A tryptophan on one helix of the target, an antibiotic biosynthesis monooxygenase from an unclassified Microbacterium, joins a valine and a phenylalanine in a hydrophobic patch. The starting binder, an antibody Fv, is modelled over this patch and the neighbouring strand and helices.

Target sequence: MTPLSLTVGATVIWVQLRVRPAEEARFRAAAATLAERSLAEEVGCLQYDVVSLDEASCRYSIYEVYADEAALAAHRAAPHYAEWEAMAPSFFEEGGASIRIGVRMVPPSV

Starting Fv: VH: EVQLQQSGAELVRPGALVKLSCKASGFTITDYEMHWVKQRPEQGLEWIGRIDAEDGNIIYDPKFQGKASITADTSSNTAYLQLSSLTSEDTAVYYCARAFELYWAFYMDYWGQGTSVTVSS VL: DIQMTQSPASLSVSVGETVTITCRASENIGLSLAWYQQKQGKSPQLLVYAASYLKDGVPSRFSGSGSGTQYSLKINSLQSEDFGNYYCQHSDFDSPSTFGGGTKLEIK

Predicted complex (target, then binder):
Amino acid sequence: MTPLSLTVGATVIWVQLRVRPAEEARFRAAAATLAERSLAEEVGCLQYDVVSLDEASCRYSIYEVYADEAALAAHRAAPHYAEWEAMAPSFFEEGGASIRIGVRMVPPSV
Amino acid sequence: EVQLQQSGAELVRPGALVKLSCKASGFTITDYEMHWVKQRPEQGLEWIGRIDAEDGNIIYDPKFQGKASITADTSSNTAYLQLSSLTSEDTAVYYCARAFELYWAFYMDYWGQGTSVTVSS
Amino acid sequence: DIQMTQSPASLSVSVGETVTITCRASENIGLSLAWYQQKQGKSPQLLVYAASYLKDGVPSRFSGSGSGTQYSLKINSLQSEDFGNYYCQHSDFDSPSTFGGGTKLEIK
Repeated sequence: MTPLSLTVGATVIWVQLRVRPAEEARFRAAAATLAERSLAEEVGCLQYDVVSLDEASCRYSIYEVYADEAALAAHRAAPHYAEWEAMAPSFFEEGGASIRIGVRMVPPSV
Repeated sequence: EVQLQQSGAELVRPGALVKLSCKASGFTITDYEMHWVKQRPEQGLEWIGRIDAEDGNIIYDPKFQGKASITADTSSNTAYLQLSSLTSEDTAVYYCARAFELYWAFYMDYWGQGTSVTVSS
Repeated sequence: DIQMTQSPASLSVSVGETVTITCRASENIGLSLAWYQQKQGKSPQLLVYAASYLKDGVPSRFSGSGSGTQYSLKINSLQSEDFGNYYCQHSDFDSPSTFGGGTKLEIK
């Protein structure tokens, strides 16, 4: 059974973003594309949530879950990630794109 | 104005220990990563390691594991580099730098003036 | 460990010429590449980040390009103040960073 029971030890990425207001529409479209293609095209991408934290301040968070570090490496090598990477510096305020990496220790309830 | 003020030149003997300081002004070190870079005379740049002063996470280049110890004191807004068991190979200028993150990468946008360490018998 | 191979090791050119310095990564590093300039007796300074983005205040005669494993720094219409050493650097959040070996740019 493949659902959430396989996510113990999964690699988790938390992204915190401060998006430039003038770029917000482009950011939202690009982030939606990245999320959709990651989930559809990567067998090891288990979750990809793009979250608006405060619409007025253009702050966002992205929560990503990969089966393991190899799955994360495959994500970073994917063509859709390369397209995102090329645009991403234009979206964010200076210092406005930070990440944290962790390992999921407790699986979600089944 | 962002500035990184490094401690003065050191003349030390082999086997000794030295602790270099890098005092930040114009920003708070917990908001950035603090990095250390070595440059031997007439040589290129060697990355030593970095500290995230917010959570204490440290990464070293394997070549400096056991040689270098990076610390930070958030109350004085200062990063430190300690070098142990000094040899002539440690004779170099040591730079501290602030780095900003952009997704996976970091970029050192402000550098200290460097501290010269000379190891001589 | 990712190795960064930088070429040429040194270059002697005249003011007004165009210079290209290259950096090759031992594996795909995407756009996670920087260029630094170090003038004689000075600390390094960031020129380019994310392979192609100029740091504020860097003259537009500088440009970075490349992706994957091959990167270039180009200096159009070289000025006398551009001599010095140039370094590429790869960085990644959870691994050690690597500098290229450097390129010494001398004005003829």

All structures and binding effects here are model predictions, and experiments might show something different. Binder residues carry VH or VL and are numbered sequentially along each chain; unprefixed residues belong to the target.

## Design 1: VL Phe93Tyr

The binding outlook for VL Phe93Tyr is likely positive. Either ring at this CDR-L3 position rests against Ile99 and Ile101, so the local contacts do not explain the gain. Elsewhere, VH Phe100 reaches Gly95 and VH Trp104 leaves Ile13. This becomes the current lead.

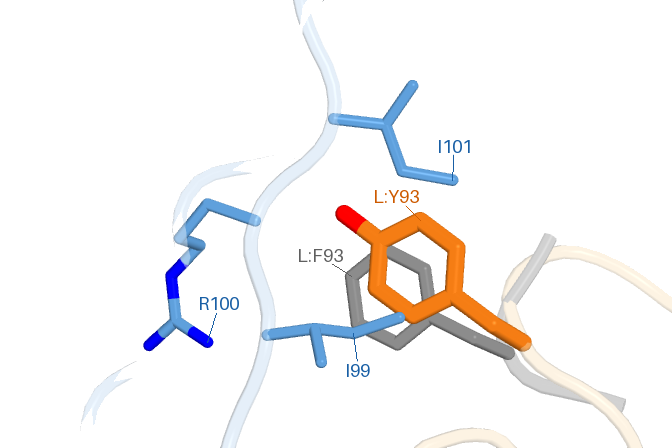
VL Phe93Tyr beside Ile99, Arg100 and Ile101, with the old side chain gray, the new one orange and target residues blue. Dashes in these pictures mark polar contacts in a single prediction; a bond that most other predictions lack is treated as absent in the text.

## Design 2: VH Glu101Gln + VL Leu31Ile

What VH Glu101Gln + VL Leu31Ile does, in the prediction, is boost binding. In CDR-H3, glutamine settles against Ser98, which glutamate only grazes. In CDR-L1, isoleucine still touches Glu85 but loses a backbone hydrogen bond to it, and trades Ala86 for Pro89. Both mutations carry forward, and neither can be credited alone.

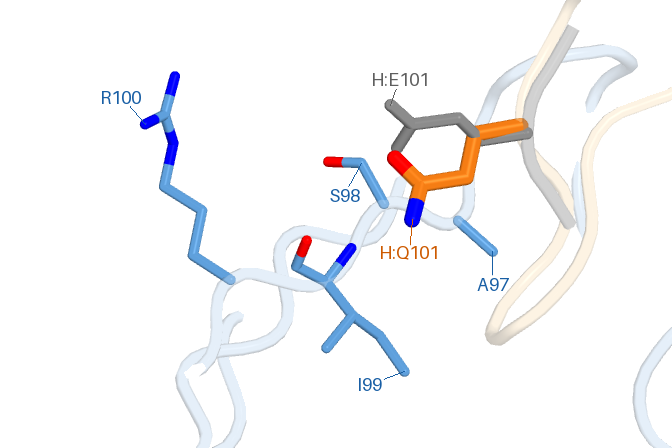
VH Glu101Gln near Ala97, Ser98, Ile99 and Arg100.

## Design 3: VH Tyr103Arg

VH Tyr103Arg is predicted to be highly unfavorable for binding. This CDR-H3 tyrosine nestles among Val15, Trp84, Phe92 and Ile99. Arginine keeps only the backbone hydrogen bond to Ala97, probably because its charge suits these nonpolar surroundings poorly. The current lead stands.

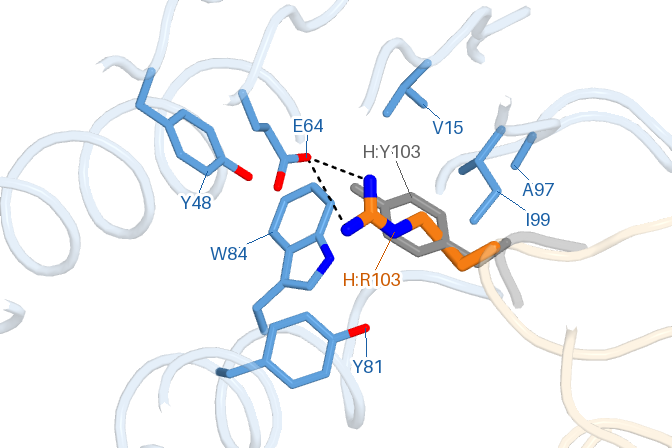
VH Tyr103Arg with Val15, Trp84, Ala97 and Ile99.

## Design 4: VH Tyr103Lys

Relative to the current lead, VH Tyr103Lys greatly weakens the predicted association and is dropped. Lysine finds a salt bridge with Glu64 and retains Ala97 and Ile99, but loses Val15, Trp84 and Phe92. An ion pair apparently cannot repay the lost ring.

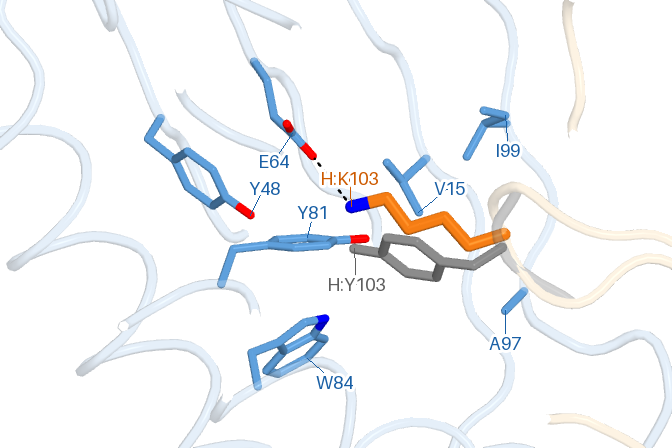
VH Tyr103Lys with Val15, Glu64, Trp84 and Ile99.

## Design 5: VH Trp104Phe

For VH Trp104Phe, the binding outlook is likely positive. The smaller CDR-H3 ring gives up Leu72 and a hydrogen bond to Tyr81, keeps Arg76, Ile99 and Ile101, and reaches Ile13. VL Tyr93 also gains a hydrogen bond to the Ile101 backbone, suggesting that the two rings now fit better together. This becomes the current lead.

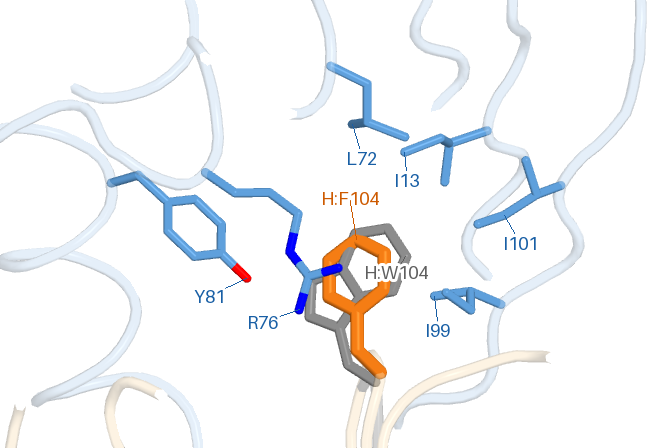
VH Trp104Phe among Ile13, Leu72, Arg76, Tyr81, Ile99 and Ile101.

## Design 6: VL Tyr93Gly

What VL Tyr93Gly does, basically, is sharply reduce predicted binding. Tyrosine covers Ile99, Arg100 and Ile101 and bonds to the strand's backbone, whereas glycine makes no lasting contact and may also loosen the loop. Tyrosine stays.

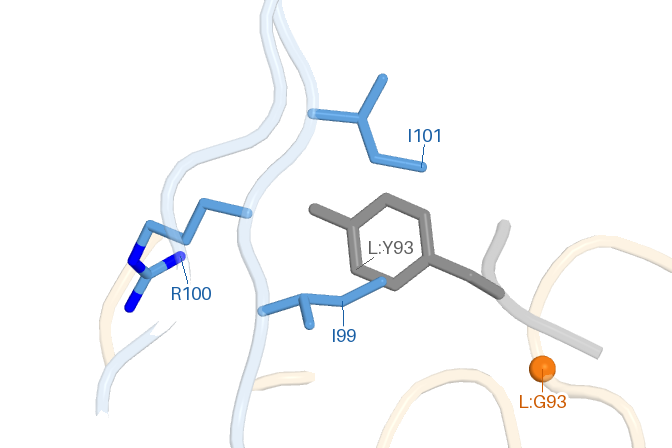
VL Tyr93Gly beside Ile99, Arg100 and Ile101.

## Design 7: VH Tyr103Lys

VH Tyr103Lys, now alongside VH Phe104, is predicted to be strongly unfavorable and is dropped. Lysine again trades the hydrophobic patch for Glu64. VL Tyr93 also loses Ile99, Arg100 and its hydrogen bond, although VL Lys55 makes closer contact with Glu94.

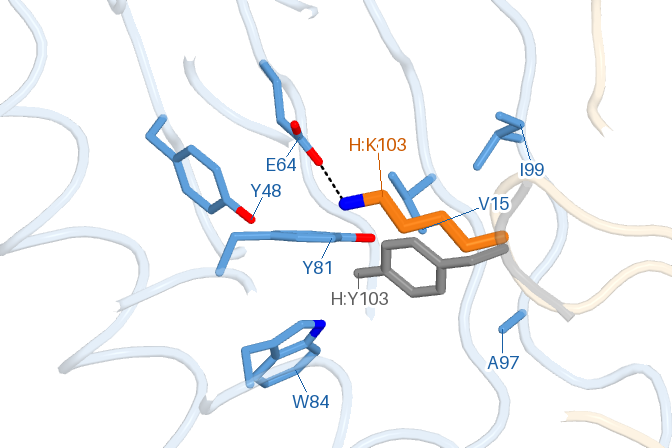
VH Tyr103Lys with Val15, Glu64, Trp84 and Ala97.

## Design 8: VH Gln101Ile

Compared with the current lead, VH Gln101Ile weakens the modelled association. Isoleucine only brushes Ser98, and VL Tyr93 loses Arg100 and its hydrogen bond. The flexible, polar glutamine may suit this strand better, and it stays.

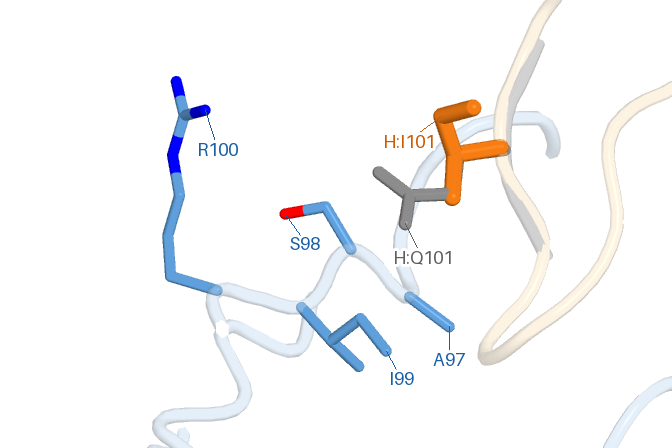
VH Gln101Ile near Ala97, Ser98 and Ile99.

## Design 9: VH Leu102Trp

The predicted binding outlook for VH Leu102Trp is strongly negative. This CDR-H3 leucine touches Pro89. Tryptophan adds Phe92 and Ala97, but VH Tyr103 loses Phe92, VH Phe100 loses Glu94 and VL Tyr93 loses Ile99. The larger ring seems to crowd its neighbours, and leucine stays.

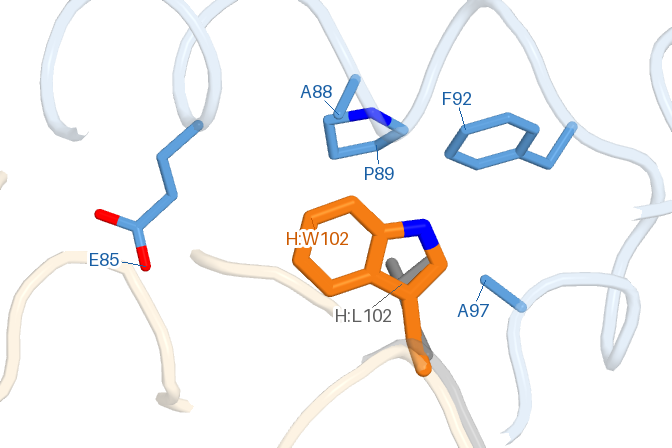
VH Leu102Trp near Pro89, Phe92 and Ala97.

## Design 10: VH Asp55Asn + VL Tyr93Phe

The expected effect of VH Asp55Asn + VL Tyr93Phe is to reduce binding, so neither is kept. Asparagine removes a CDR-H2 salt bridge to Arg100, while phenylalanine loses Arg100 and the hydrogen bond to Ile101. Contacts shift in CDR-H3 too, and either mutation could be responsible.

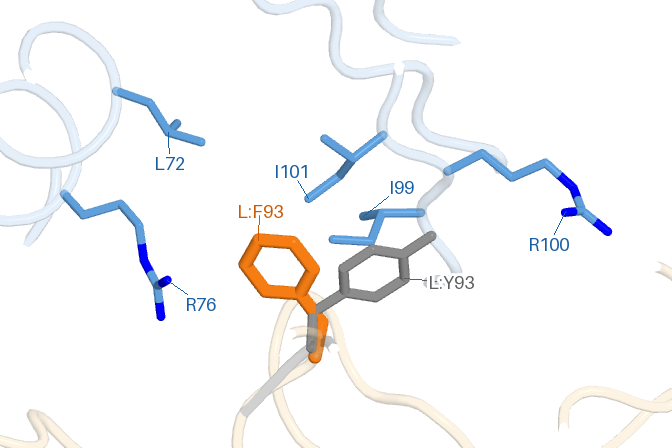
VL Tyr93Phe with Arg76, Ile99, Arg100 and Ile101.

## Design 11: VH Tyr103Trp + VL Lys55His

VH Tyr103Trp + VL Lys55His is predicted to be roughly neutral for binding. Tryptophan holds the hydrophobic patch and the Ala97 hydrogen bond, adding Leu17 and Tyr81 but losing Ile99. Histidine gives up a CDR-L2 salt bridge to Glu94. The effects may both be small, or may cancel. The current lead stands.

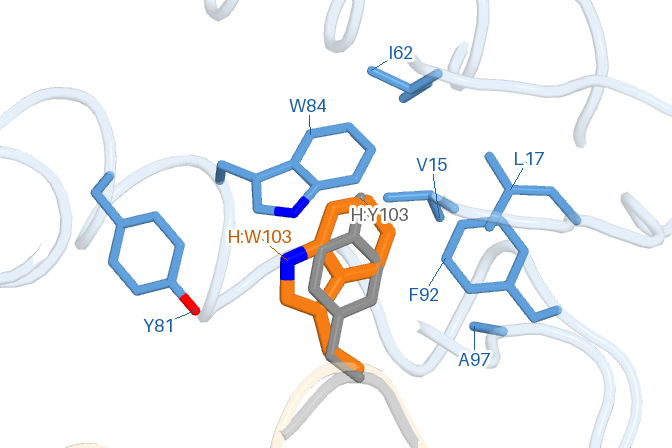
VH Tyr103Trp among Val15, Leu17, Tyr81, Trp84 and Phe92.

## Design 12: VL Ile31Arg

Relative to the current lead, VL Ile31Arg hardly alters the predicted association and is not adopted. Arginine trades Pro89 for Ala86 and restores the backbone hydrogen bond to Glu85, without forming a salt bridge. VL Tyr93 loses Arg100 and its own hydrogen bond, perhaps offsetting any gain.

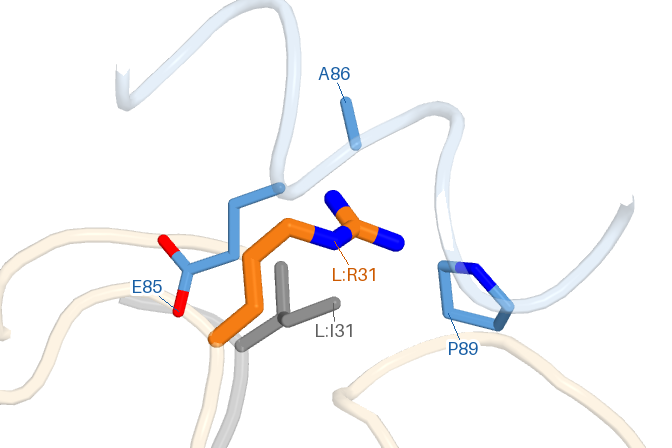
VL Ile31Arg beside Glu85, Ala86 and Pro89.

## Design 13: VH Asp55Arg + VH Gln101Ile

For VH Asp55Arg + VH Gln101Ile, the computed outlook is strongly negative, and both are dropped. A positive charge now faces Arg100 in place of a salt bridge. Isoleucine keeps Ser98, but VL Tyr93 loses much of its hold. The decline exceeds that for VH Gln101Ile alone, suggesting an added cost from repulsion.

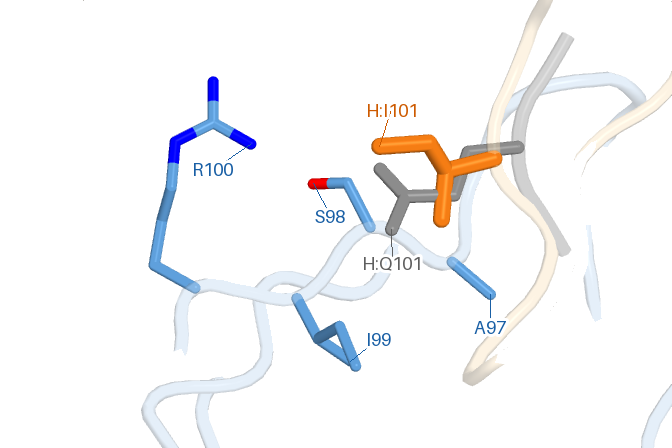
VH Gln101Ile near Ser98, Ile99 and Arg100.

## Design 14: VH Asp55Glu

What VH Asp55Glu does is leave predicted binding about where it was. The longer acid preserves the salt bridge and also leans against Arg100, so charge seems to matter more than length here. Aspartate stays.

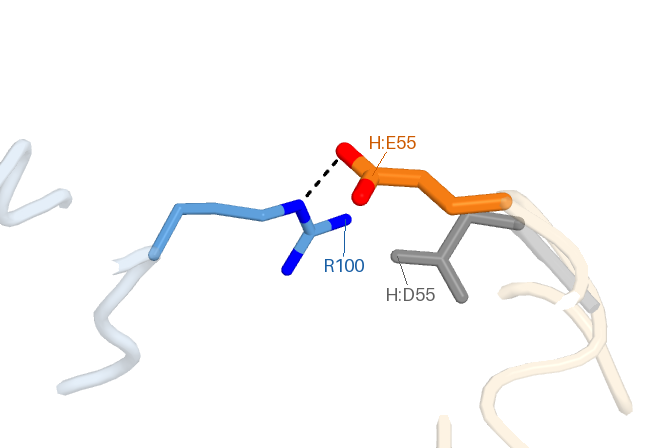
VH Asp55Glu beside Arg100.

## Design 15: VH Glu54Tyr + VH Tyr103Ile

VH Glu54Tyr + VH Tyr103Ile is predicted to be unfavorable and is dropped. The new CDR-H2 tyrosine touches Arg100 but cannot replace the salt bridge. Isoleucine, although hydrophobic, misses the patch and keeps only the Ala97 hydrogen bond. Both losses may contribute.

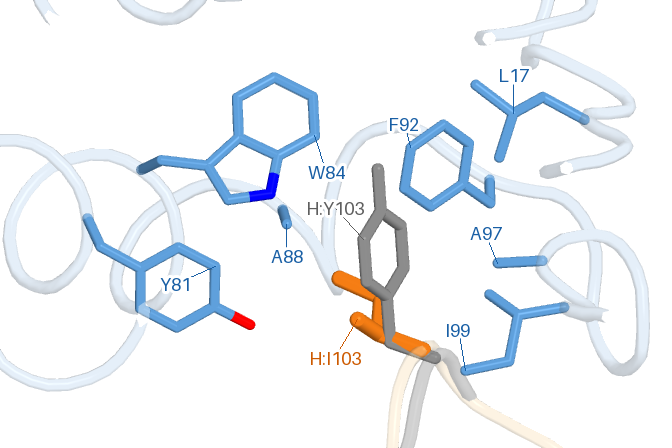
VH Tyr103Ile with Trp84, Phe92, Ala97 and Ile99.

## Design 16: VH Asp52Gln + VL Tyr53Ser

Against the current lead, VH Asp52Gln + VL Tyr53Ser leaves the modelled association essentially unchanged. Glutamine gives up a CDR-H2 salt bridge to Arg100. In CDR-L2, serine merely skims Pro89, where tyrosine covers Pro89 and Ser90. These contacts appear dispensable, though neither mutation is kept.

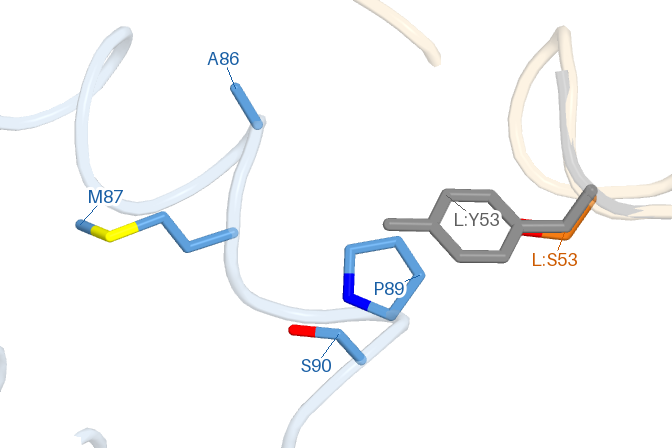
VL Tyr53Ser near Ala86, Met87, Pro89 and Ser90.

## Design 17: VH Gln101Trp

The binding outlook for VH Gln101Trp is likely negative. Tryptophan still meets Ser98, and VH Phe104 gains Tyr81, but VL Tyr93 loses Ile99, Arg100 and its hydrogen bond. The cost may therefore be indirect. Glutamine stays.

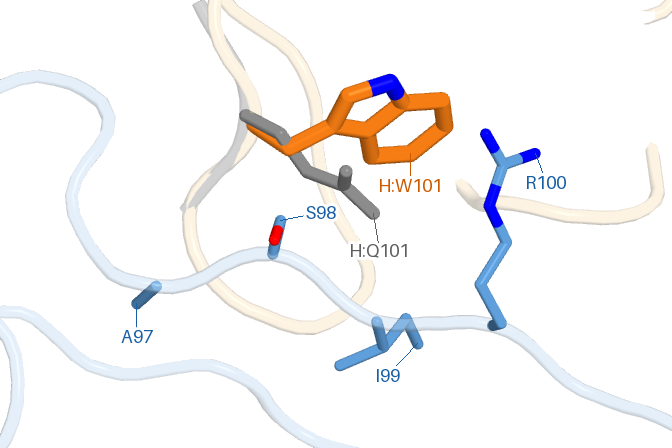
VH Gln101Trp near Ala97, Ser98, Ile99 and Arg100.

## Design 18: VL Ile31Pro + VL Asp92Ser

What VL Ile31Pro + VL Asp92Ser is expected to do is reduce binding, so neither is kept. Proline retains Glu85 but loses Pro89. Serine removes a CDR-L3 salt bridge to Arg76, although VL Asp94 forms one instead. VL Tyr93 also slips from Ile99 and Arg100. The two mutations' effects cannot be separated.

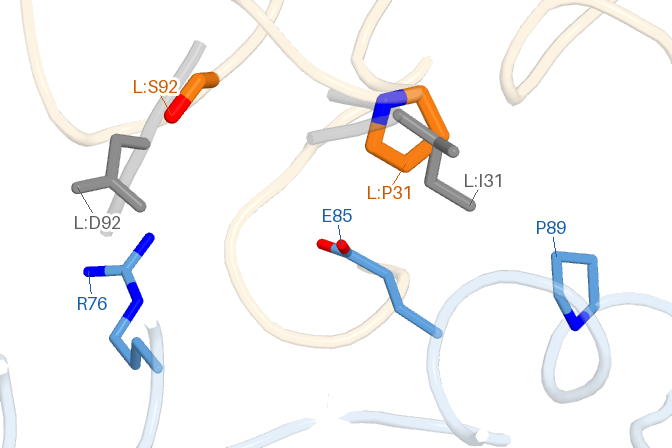
VL Ile31Pro + VL Asp92Ser with Arg76, Glu85 and Pro89.

## What the target wants

Design 5 is the best overall and is predicted to bind far better than the start, with a confidently modelled interface. It carries VH Glu101Gln + VH Trp104Phe + VL Leu31Ile + VL Phe93Tyr.

Final Fv: VH: EVQLQQSGAELVRPGALVKLSCKASGFTITDYEMHWVKQRPEQGLEWIGRIDAEDGNIIYDPKFQGKASITADTSSNTAYLQLSSLTSEDTAVYYCARAFQLYFAFYMDYWGQGTSVTVSS VL: DIQMTQSPASLSVSVGETVTITCRASENIGISLAWYQQKQGKSPQLLVYAASYLKDGVPSRFSGSGSGTQYSLKINSLQSEDFGNYYCQHSDYDSPSTFGGGTKLEIK

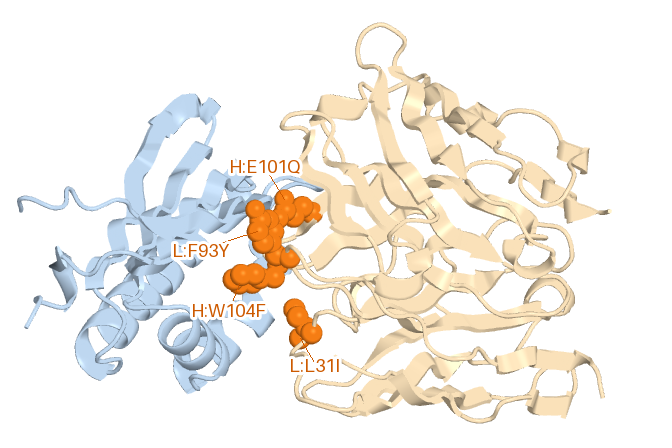
The final complex, with the target pale blue, the binder pale orange and side chains that differ from the start as orange spheres.

The predictions favor an interface built on aromatic rings. VH 103 calls for tyrosine, or possibly tryptophan, against Val15, Trp84 and Phe92, with its backbone bonded to Ala97. At VH 104, phenylalanine is preferred to tryptophan, and at VL 93, tyrosine covers Ile99 to Ile101 and can bond to the backbone.

Around these rings, the predictions favor glutamine at VH 101, leucine at VH 102 and probably an acid of either length at VH 55, facing Arg100. VL 31 accepts isoleucine or arginine, and VH 52 and VL 53 appear tolerant. They argue against positive charge at VH 103 and probably VH 55, tryptophan at VH 102, isoleucine or tryptophan at VH 101, and removing the ring at VL 93.